Q: The target is the NUDIX hydrolase from Alphaproteobacteria, and two sequences set the scene.

Target: MQQVLHKIWSHTIQPMLSRPRRLQVAALCYRQTQDGQTQHSQTPHSQKQDGQSQDGQSQDRPAGEREVLLITSRDTGRWVLPKGWPMAGKTSAESAAQEAWEEAGVRRGRFEDMPLGRYQYDKRLDNGTLEPLETLVYGLEVIEILDEFPEMHQRTRRWMPAKEAAGLVDEPQLRDLLSRF

Starting binder: MSEEERRRLRPLIVFTARKSPDDPERPVTFFFGGAYPDLEEIKAFIRAEAARRGLTRDIEIKELPPRRR

A model of the two together, with the target as the first chain:
């Protein structure tokens, strides 16, 4: 009896009661912040008189702080990631890359198919109802970003440290993701 | 549709590669969005970029389908 009730609950009732959220995809566009010194070092390297590279180069140290790119929502003006619906004929990661180009001007970038995380958000529709969404977040290393891009007149974009971005977005799971980034 | 709009709506080009065929790491994908002058020129750039990064194995280059509105 109990096993039959569990089966009915799991296959029939529970799916009806816990409506799946609609899926979106987002791009966490990032760049490495290195004191601006990677190839433009202005300080003469006093240790270079040995004629050998210094092993104090920091494989042991974290790389510089990462910056992330936020944009403003067209609807509310709040800070969000570039995001949208999955696109036919593309993976979720490829869809996120397309949105990063259209909404944020990321011309060239690098990504992997594994998402960094996800967050939930209830979108207000034009008729006033809320649409429950879940958004997969893909990391996207920015190689080139352009000033002219499809939504350049509808979006403000801003680079900032990931922890600052965590303070500006609304969704708790996204705040947590950015805080750990 | 204006010519500028067509250029903005061109498909993404992606290429996917691995650092080594025996590397258990996931493949890495690079993408090009926006206007690009010529497909063969983009492919040459992609191969050069892959080489600079040591990404020379299992290279796949594809043009993604255009976004439908």
């Amino acid at each position: 009896m109990q096993q039959v009730l569990h089966k009915i609950w799991s296959h029939t009732i529970q799916p009806m009661l816990s409506r799946p959220r609609r899926l979106q995809v987002a791009a966490l566009c990032y760049r490495q912040t290195q004191d601006g010194q990677t190839q433009h070092s202005q300080t003469p390297h006093s240790q270079k008189q040995d004629g050998q590279s210094q092993d104090g180069q920091s494989q042991d140290r974290p790389a510089g702080e990462r910056e992330v790119l936020l944009i403003t929502s067209r609807d509310t003006g709040r800070w969000v990631l570039p995001k949208g619906w999955p696109m036919a004929g593309k993976t979720s990661a490829e869809s996120a890359a397309q949105e990063a180009w259209e909404e944020a001007g990321v011309r060239r970038g690098r990504f992997e198919d594994m998402p960094l995380g996800r967050y939930q958000y209830d979108k207000r529709l034009d008729n006033g109802t809320l649409e429950p969404l879940e958004t997969l977040v893909y990391g996207l290393e920015v190689i080139e970003i352009l000033d002219e891009f499809p939504e350049m007149h509808q979006r403000t974009r801003r680079w900032m440290p990931a922890k600052e971005a965590a303070g500006l977005v609304d969704e708790p799971q996204l705040r947590d993701l950015l805080s750990r980034f | 549709m204006s010519e500028e709009e067509r250029r903005r709506l061109r498909p993404l080009i992606v290429f996917t590669a691995r650092k080594s065929p025996d590397d258990p790491e996931r493949p890495v994908t690079f993408f090009f969005g926006g206007a690009y002058p010529d497909l063969e020129e983009i492919k040459a750039f992609i191969r050069a970029e892959a080489a600079r990064r040591g990404l020379t194995r299992d290279i796949e280059i594809k043009e993604l389908p255009p976004r439908r509105r």

Every structure and every outcome discussed here is a prediction model's view of the interface, not a laboratory measurement. The first variant carries two replacements, Arg53Gln and Lys62Arg. On the binder's second helix, Arg53 sits near the like-charged target Arg110 but forms a salt bridge with target Glu141. Lys62, on the third strand, forms one with target Glu94. What happens?

A: Predicted affinity rises, and both replacements are carried forward. Gln53 has no steady target contact, while Arg62 keeps the salt bridge with Glu94. Removing a positive charge from beside Arg110 may help, but the two changes came together, so neither earns the credit alone.

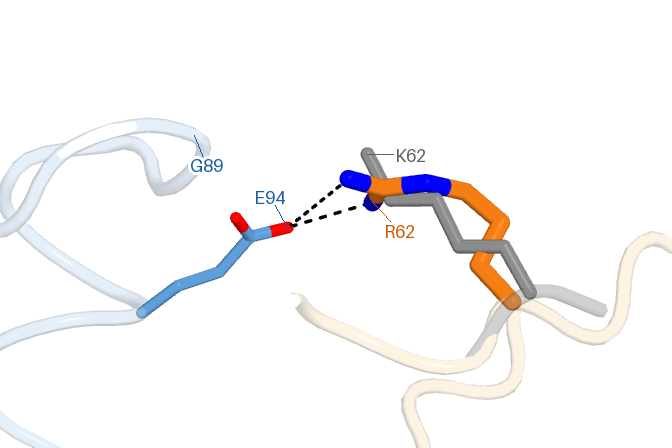
Lys62Arg in close-up, with the old side chain gray, the new one orange, and target residues Gly89 and Glu94 blue. These views use one predicted model apiece and draw its polar contacts as dashes; the text counts only contacts that most of the models share.

Q: Next is Phe32Arg, on the second strand, where Phe32 packs against target Arg108. Does a long, charged side chain suit this spot?

A: Here predicted affinity falls, so Phe32 stays. Arg32 packs against both Arg107 and Arg108 of the target, but its charge matches theirs. Binder residues Arg8 and Val14 also lose their contacts with target Pro150 and Phe111. Repulsion or those losses could be responsible; the contacts don't separate them.

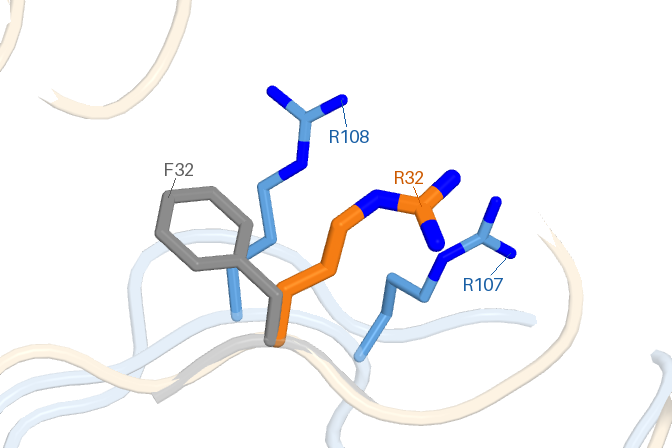
Phe32Arg in close-up beside target residues Arg107 and Arg108.

Q: Return to position 62 in the best design so far. Arg62 holds target Glu94 by a salt bridge. What does Arg62Tyr do?

A: It lowers predicted affinity, and Arg62 is kept. Tyr62 still reaches Glu94 through a hydrogen bond, but it is neutral. The likely reason is that an acidic partner is better served by a positive charge.

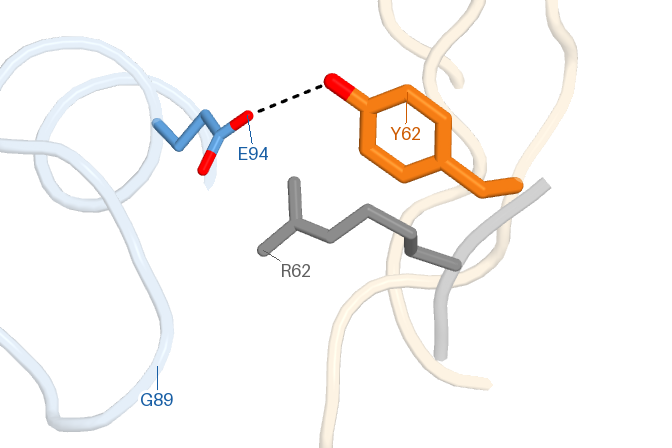
Arg62Tyr in close-up beside target residues Gly89 and Glu94.

Q: Tyr36 lies in the loop after the second strand and makes only slight contact with target Arg107. How does Tyr36Ala fare?

A: Predicted affinity decreases, so Tyr36 remains. Ala36 has no steady target contact. Elsewhere, Leu12 and Arg67 of the binder gain contacts with target Glu94 and Glu102, while Val14 loses Phe111. Losing the aromatic bulk may matter, though such a slight original contact doesn't fully explain the result.

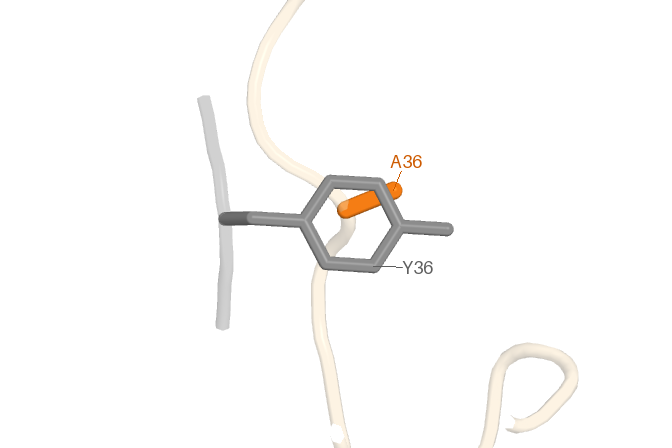
Tyr36Ala in close-up, with the old binder laid onto the new pose and no target residue close enough to be drawn.

Q: Two residues earlier in that loop is Gly34, which lightly touches target Trp101 and Arg107. What about Gly34Tyr?

A: Predicted affinity falls steeply, and Gly34 stays. Yet Tyr34 packs against Trp101, and binder residues Arg26 and Tyr36 gain contacts too. More contact is evidently not enough; a plausible reason is that a bulky side chain fits poorly where glycine had none.

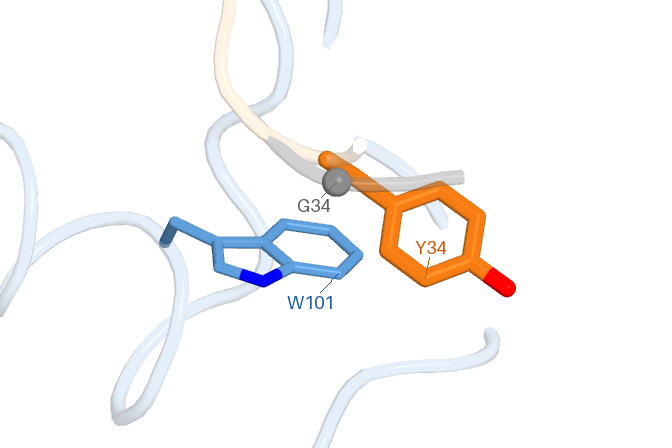
Gly34Tyr in close-up beside target residue Trp101.

Q: The next variant pairs Phe30Arg with Tyr36His. Phe30, on the second strand, packs against target Arg110 and Ile143; Tyr36 still only brushes Arg107. Which way does it go?

A: Down: predicted affinity falls, and neither replacement is kept. The binder shifts on the target. Arg30 forms salt bridges with Glu94 and Asp113, while His36 touches Arg107 as lightly as before. The new charge pairs may not repay the lost aromatic packing on Arg110 and Ile143, but the pairing prevents a firm assignment.

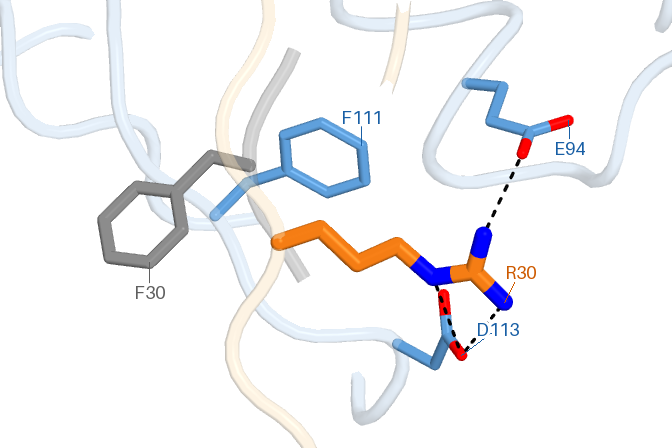
Phe30Arg in close-up, with the old binder laid onto the new pose, beside target residues Glu94, Phe111 and Asp113.

Q: Pro11 sits in the loop after the first helix, without a steady target contact. Does Pro11Arg change anything?

A: Yes, predicted affinity increases, and Arg11 joins the best design so far. Arg11 itself only grazes target Trp101. Its neighbours change more: the backbones of Leu9 and Arg10 hydrogen-bond to Trp101 and Gln98, and Arg10 packs against Glu102. Contacts from Arg8 to Pro150 and Val14 to Phe111 disappear. The gain probably comes through the neighbours rather than Arg11's own touch.

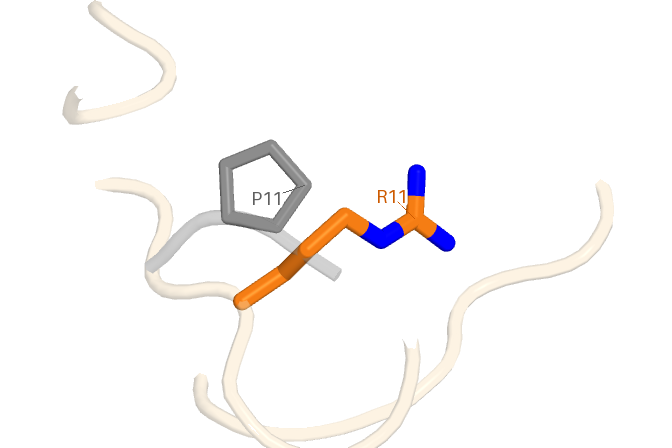
Pro11Arg in close-up, with no target residue close enough to be drawn.

Q: Arg10, at the end of the first helix, now packs against target Glu102 and Pro150, forms a salt bridge with Glu102, and hydrogen-bonds to Gln98 through its backbone. What does Arg10Lys do?

A: Predicted affinity stays about the same, so Arg10 is retained. Lys10 keeps the packing and the backbone hydrogen bond, but not the salt bridge. Leu12 gains contact with Trp101. Keeping a positive charge near Glu102 may be why so little changes.

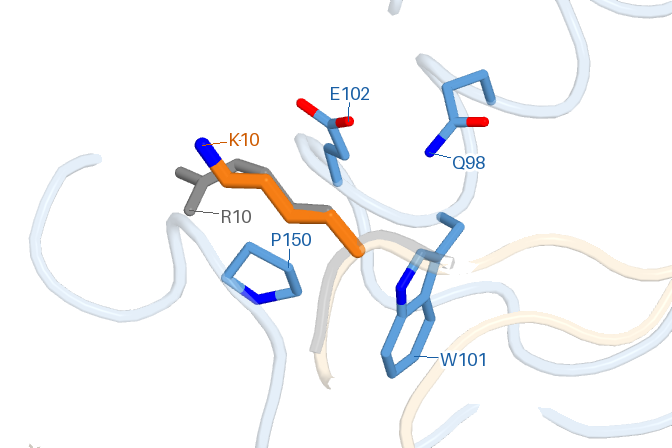
Arg10Lys in close-up beside target residues Gln98, Trp101, Glu102 and Pro150.

Q: Four replacements come next: Arg11Phe, Gly33Met, Leu64Asp and Pro65Asn. Arg11 grazes Trp101, and the backbone of Gly33 hydrogen-bonds to Arg107. In the loop near the binder's end, Leu64 packs against target Lys90 and Glu94, while Pro65 packs against Gly89 and hydrogen-bonds to Lys90 through its backbone. What is the result?

A: There is a large drop in predicted affinity, and all four are dropped. Met33 packs against Ala97, Gln98, Trp101 and Arg107, and Asp64 forms a salt bridge with Lys90, but Phe11 and Asn65 have no steady contact. The binder shifts, losing the backbone hydrogen bonds of Leu9 and Arg10. Met33's added bulk could contribute to the shift, though no single change can be blamed.

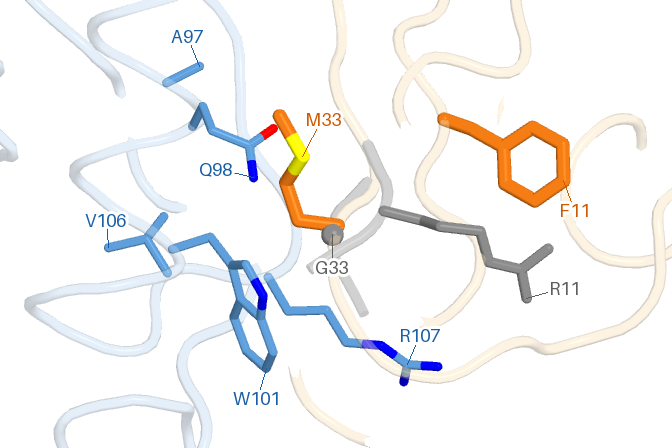
Gly33Met and Arg11Phe in close-up beside target residues Ala97, Gln98, Trp101, Val106 and Arg107.

Q: Phe32Arg is tried again, now with Arg11 present. Phe32 still packs against target Arg108. Is the answer the same?

A: No. This time predicted affinity rises, and Arg32 is carried forward. It again packs against Arg107 and Arg108 despite the like charge. The difference must lie in the surroundings: the Arg8 and Val14 contacts lost on the first attempt were already gone here. That is a possible explanation, not a proven one.

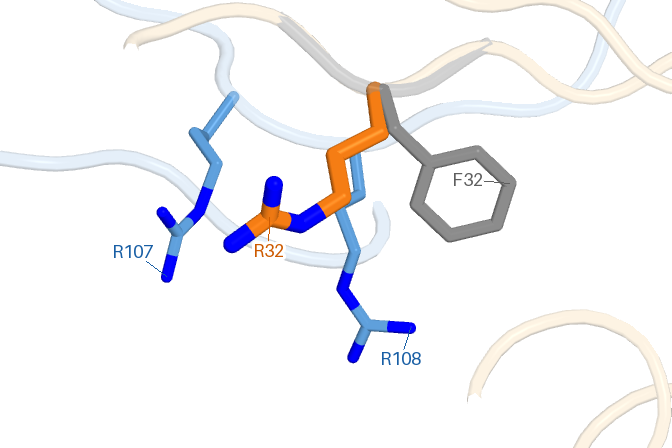
Phe32Arg in close-up, in the design carrying Arg11, beside target residues Arg107 and Arg108.

Q: Another four arrive together: Phe15Leu, Glu41Ala, Asp58Val and Arg62Lys. The first three positions have no steady target contact; Arg62 forms the salt bridge with Glu94. What now?

A: Predicted affinity increases, and all four are carried forward. Lys62 keeps the salt bridge, while the other three still touch nothing steadily. On the second helix, Glu49 gains packing against Ile143, and Gln53 a hydrogen bond to Arg110. The benefit may be indirect, but the contacts don't show which replacement brings it.

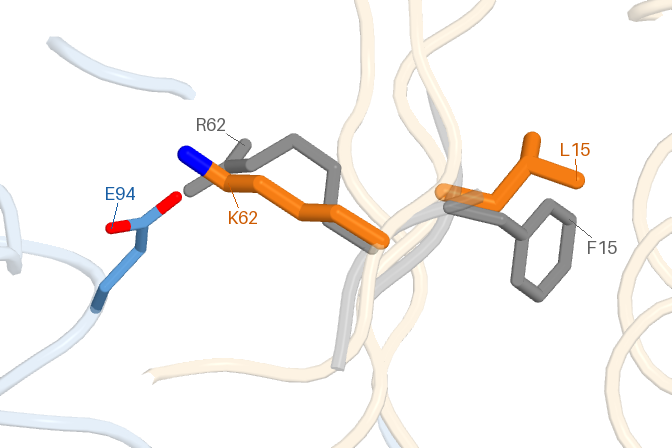
Arg62Lys and Phe15Leu in close-up beside target residue Glu94.

Q: The next variant combines Phe30Gly and Arg67Ala. Phe30 packs against target Arg110 and Ile143; Arg67, near the binder's end, packs against Met87 and forms salt bridges with Glu99 and Glu102. Can the interface spare them?

A: Predicted affinity falls sharply, and both originals stay. The model can't place this binder reliably, so no new contacts can be read. Losing an aromatic side chain and a positive charge facing two acids is a reasonable joint explanation, without dividing the blame.

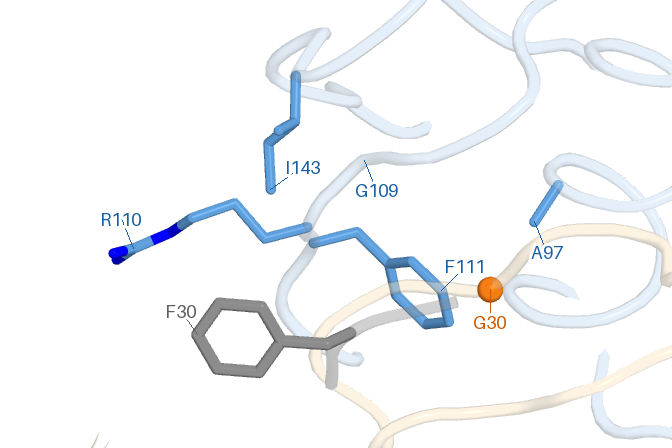
Phe30Gly in close-up, with the variant laid onto the earlier design's pose, beside target residues Ala97, Gly109, Arg110, Phe111 and Ile143.

Q: What follows from Arg10Glu, Leu12Ile, Pro27Lys and Phe45Leu together? Arg10 has its Glu102 salt bridge, Leu12 packs against Ala97, Gln98 and Trp101, Pro27 lightly touches Phe111 and Glu112, and Phe45 packs against Arg108.

A: A steep decrease in predicted affinity follows, and none is kept. The binder's position is again too uncertain to read contacts from. Glu10 would put a negative charge where Arg10 met Glu102, a likely contributor, but the other three changes can't be excluded.

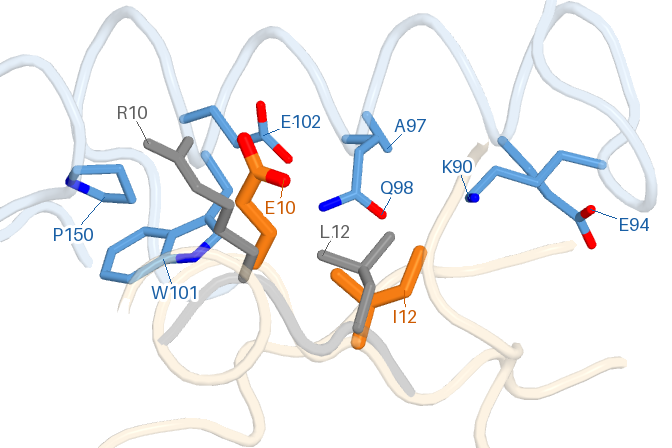
Arg10Glu and Leu12Ile in close-up, with the variant laid onto the earlier design's pose, beside target residues Lys90, Glu94, Ala97, Gln98, Trp101, Glu102 and Pro150.

Q: Now Arg10Lys returns with Thr29Ile, Arg32Phe and Pro65Arg. Arg10 pairs with Glu102 and packs against Pro150. Thr29 packs against Phe111 and pairs with it backbone to backbone, Arg32 packs against Arg107 and Arg108, and Pro65 packs against Gly89. Does this help?

A: It doesn't: predicted affinity falls, and the best design so far is unchanged. Ile29 and Phe32 keep their predecessors' contacts. Lys10 loses the salt bridge and Pro150, Arg65 loses the Gly89 packing, and Leu12 loses Trp101. These small losses may add up, but no one replacement is isolated.

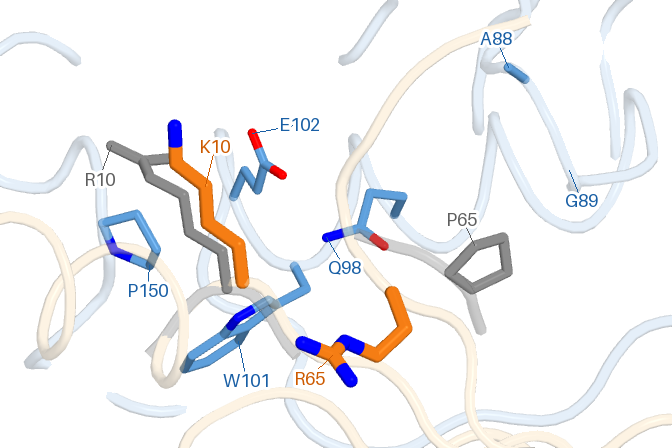
Arg10Lys and Pro65Arg in close-up beside target residues Ala88, Gly89, Gln98, Trp101, Glu102 and Pro150.

Q: Arg32Asn comes with Leu55Val. Arg32 packs against Arg107 and Arg108, and Leu55 lightly touches Arg110. Does a neutral side chain at 32 do better?

A: Not in this pairing; predicted affinity decreases, and Arg32 and Leu55 stay. Asn32 hydrogen-bonds to Arg108 but no longer packs against Arg107, Val55 has no steady contact, and Leu9 loses Trp101. The smaller side chains probably cover less of the target.

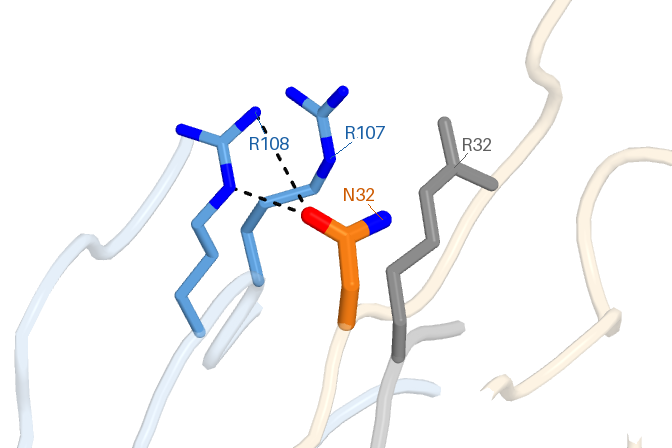
Arg32Asn in close-up beside target residues Arg107 and Arg108.

Q: Last come Pro27Ser, Phe31Lys, Glu49Ala and Arg69Asn. Phe31, mid-strand, packs against Ala97, Val106, Arg108, Gly109, Phe111 and Leu140. Glu49 forms a salt bridge with Arg108 and packs against Ile143, Pro27 makes slight contact, and Arg69 none that is steady. What is the outcome?

A: Predicted affinity drops by a large margin, and all four are rejected. The model reaches no dependable placement. Putting a charged lysine among largely nonpolar neighbours is a likely problem, and losing Glu49's charge may add to it, but the changes remain entangled.

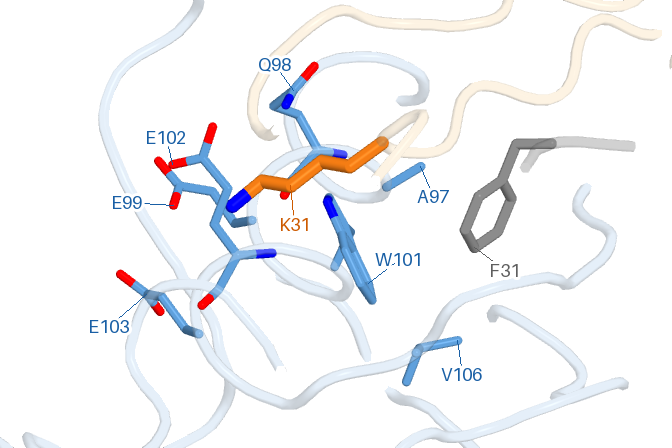
Phe31Lys in close-up, with the variant laid onto the earlier design's pose, beside target residues Ala97, Gln98, Glu99, Trp101, Glu102, Glu103 and Val106.

Q: Which design finishes best, and how does it differ from the start?

A: It is the one carrying Pro11Arg, Phe15Leu, Phe32Arg, Glu41Ala, Arg53Gln and Asp58Val, with position 62 back to lysine. Its predicted affinity is far above the starting design's, and its modelled interface is confident.

Final binder: MSEEERRRLRRLIVLTARKSPDDPERPVTFFRGGAYPDLEAIKAFIRAEAARQGLTRVIEIKELPPRRR

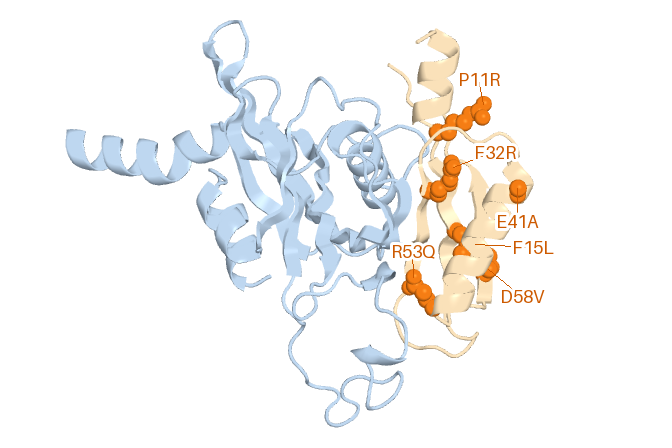
The whole final complex, with the target pale blue, the binder pale orange, and side chains that differ from the start shown as orange spheres.

Q: So what does this target want from a binder?

A: The predictions favor a second strand that pairs with target residues 107 to 111 through the backbones of Thr29, Phe31 and Gly33, with aromatic side chains at 30 and 31. Every replacement tried at those two positions lowers predicted affinity, though always alongside others. Gly34 should stay small: tyrosine there, tested alone, is strongly disfavored. Tyr36 is also worth keeping.

Around this strand, charge should complement the target. Its acids Glu94, Glu99 and Glu102 favor positive side chains: lysine or arginine at 62, either at 10, and arginine at 67, though 67 was changed only in company. Near target Arg108 and Arg110, Glu49 and Gln53 fit the final interface. Leu12, Leu64 and Pro65 supply nonpolar contact, but their individual worth is untested.

Position 32 warns against rigid rules: arginine there is predicted to hurt before Pro11Arg and to help after it, despite its like-charged neighbours. What the predictions advise against is bulk at Gly34, charge in place of Phe30 or Phe31, and judging a replacement by its number of contacts alone.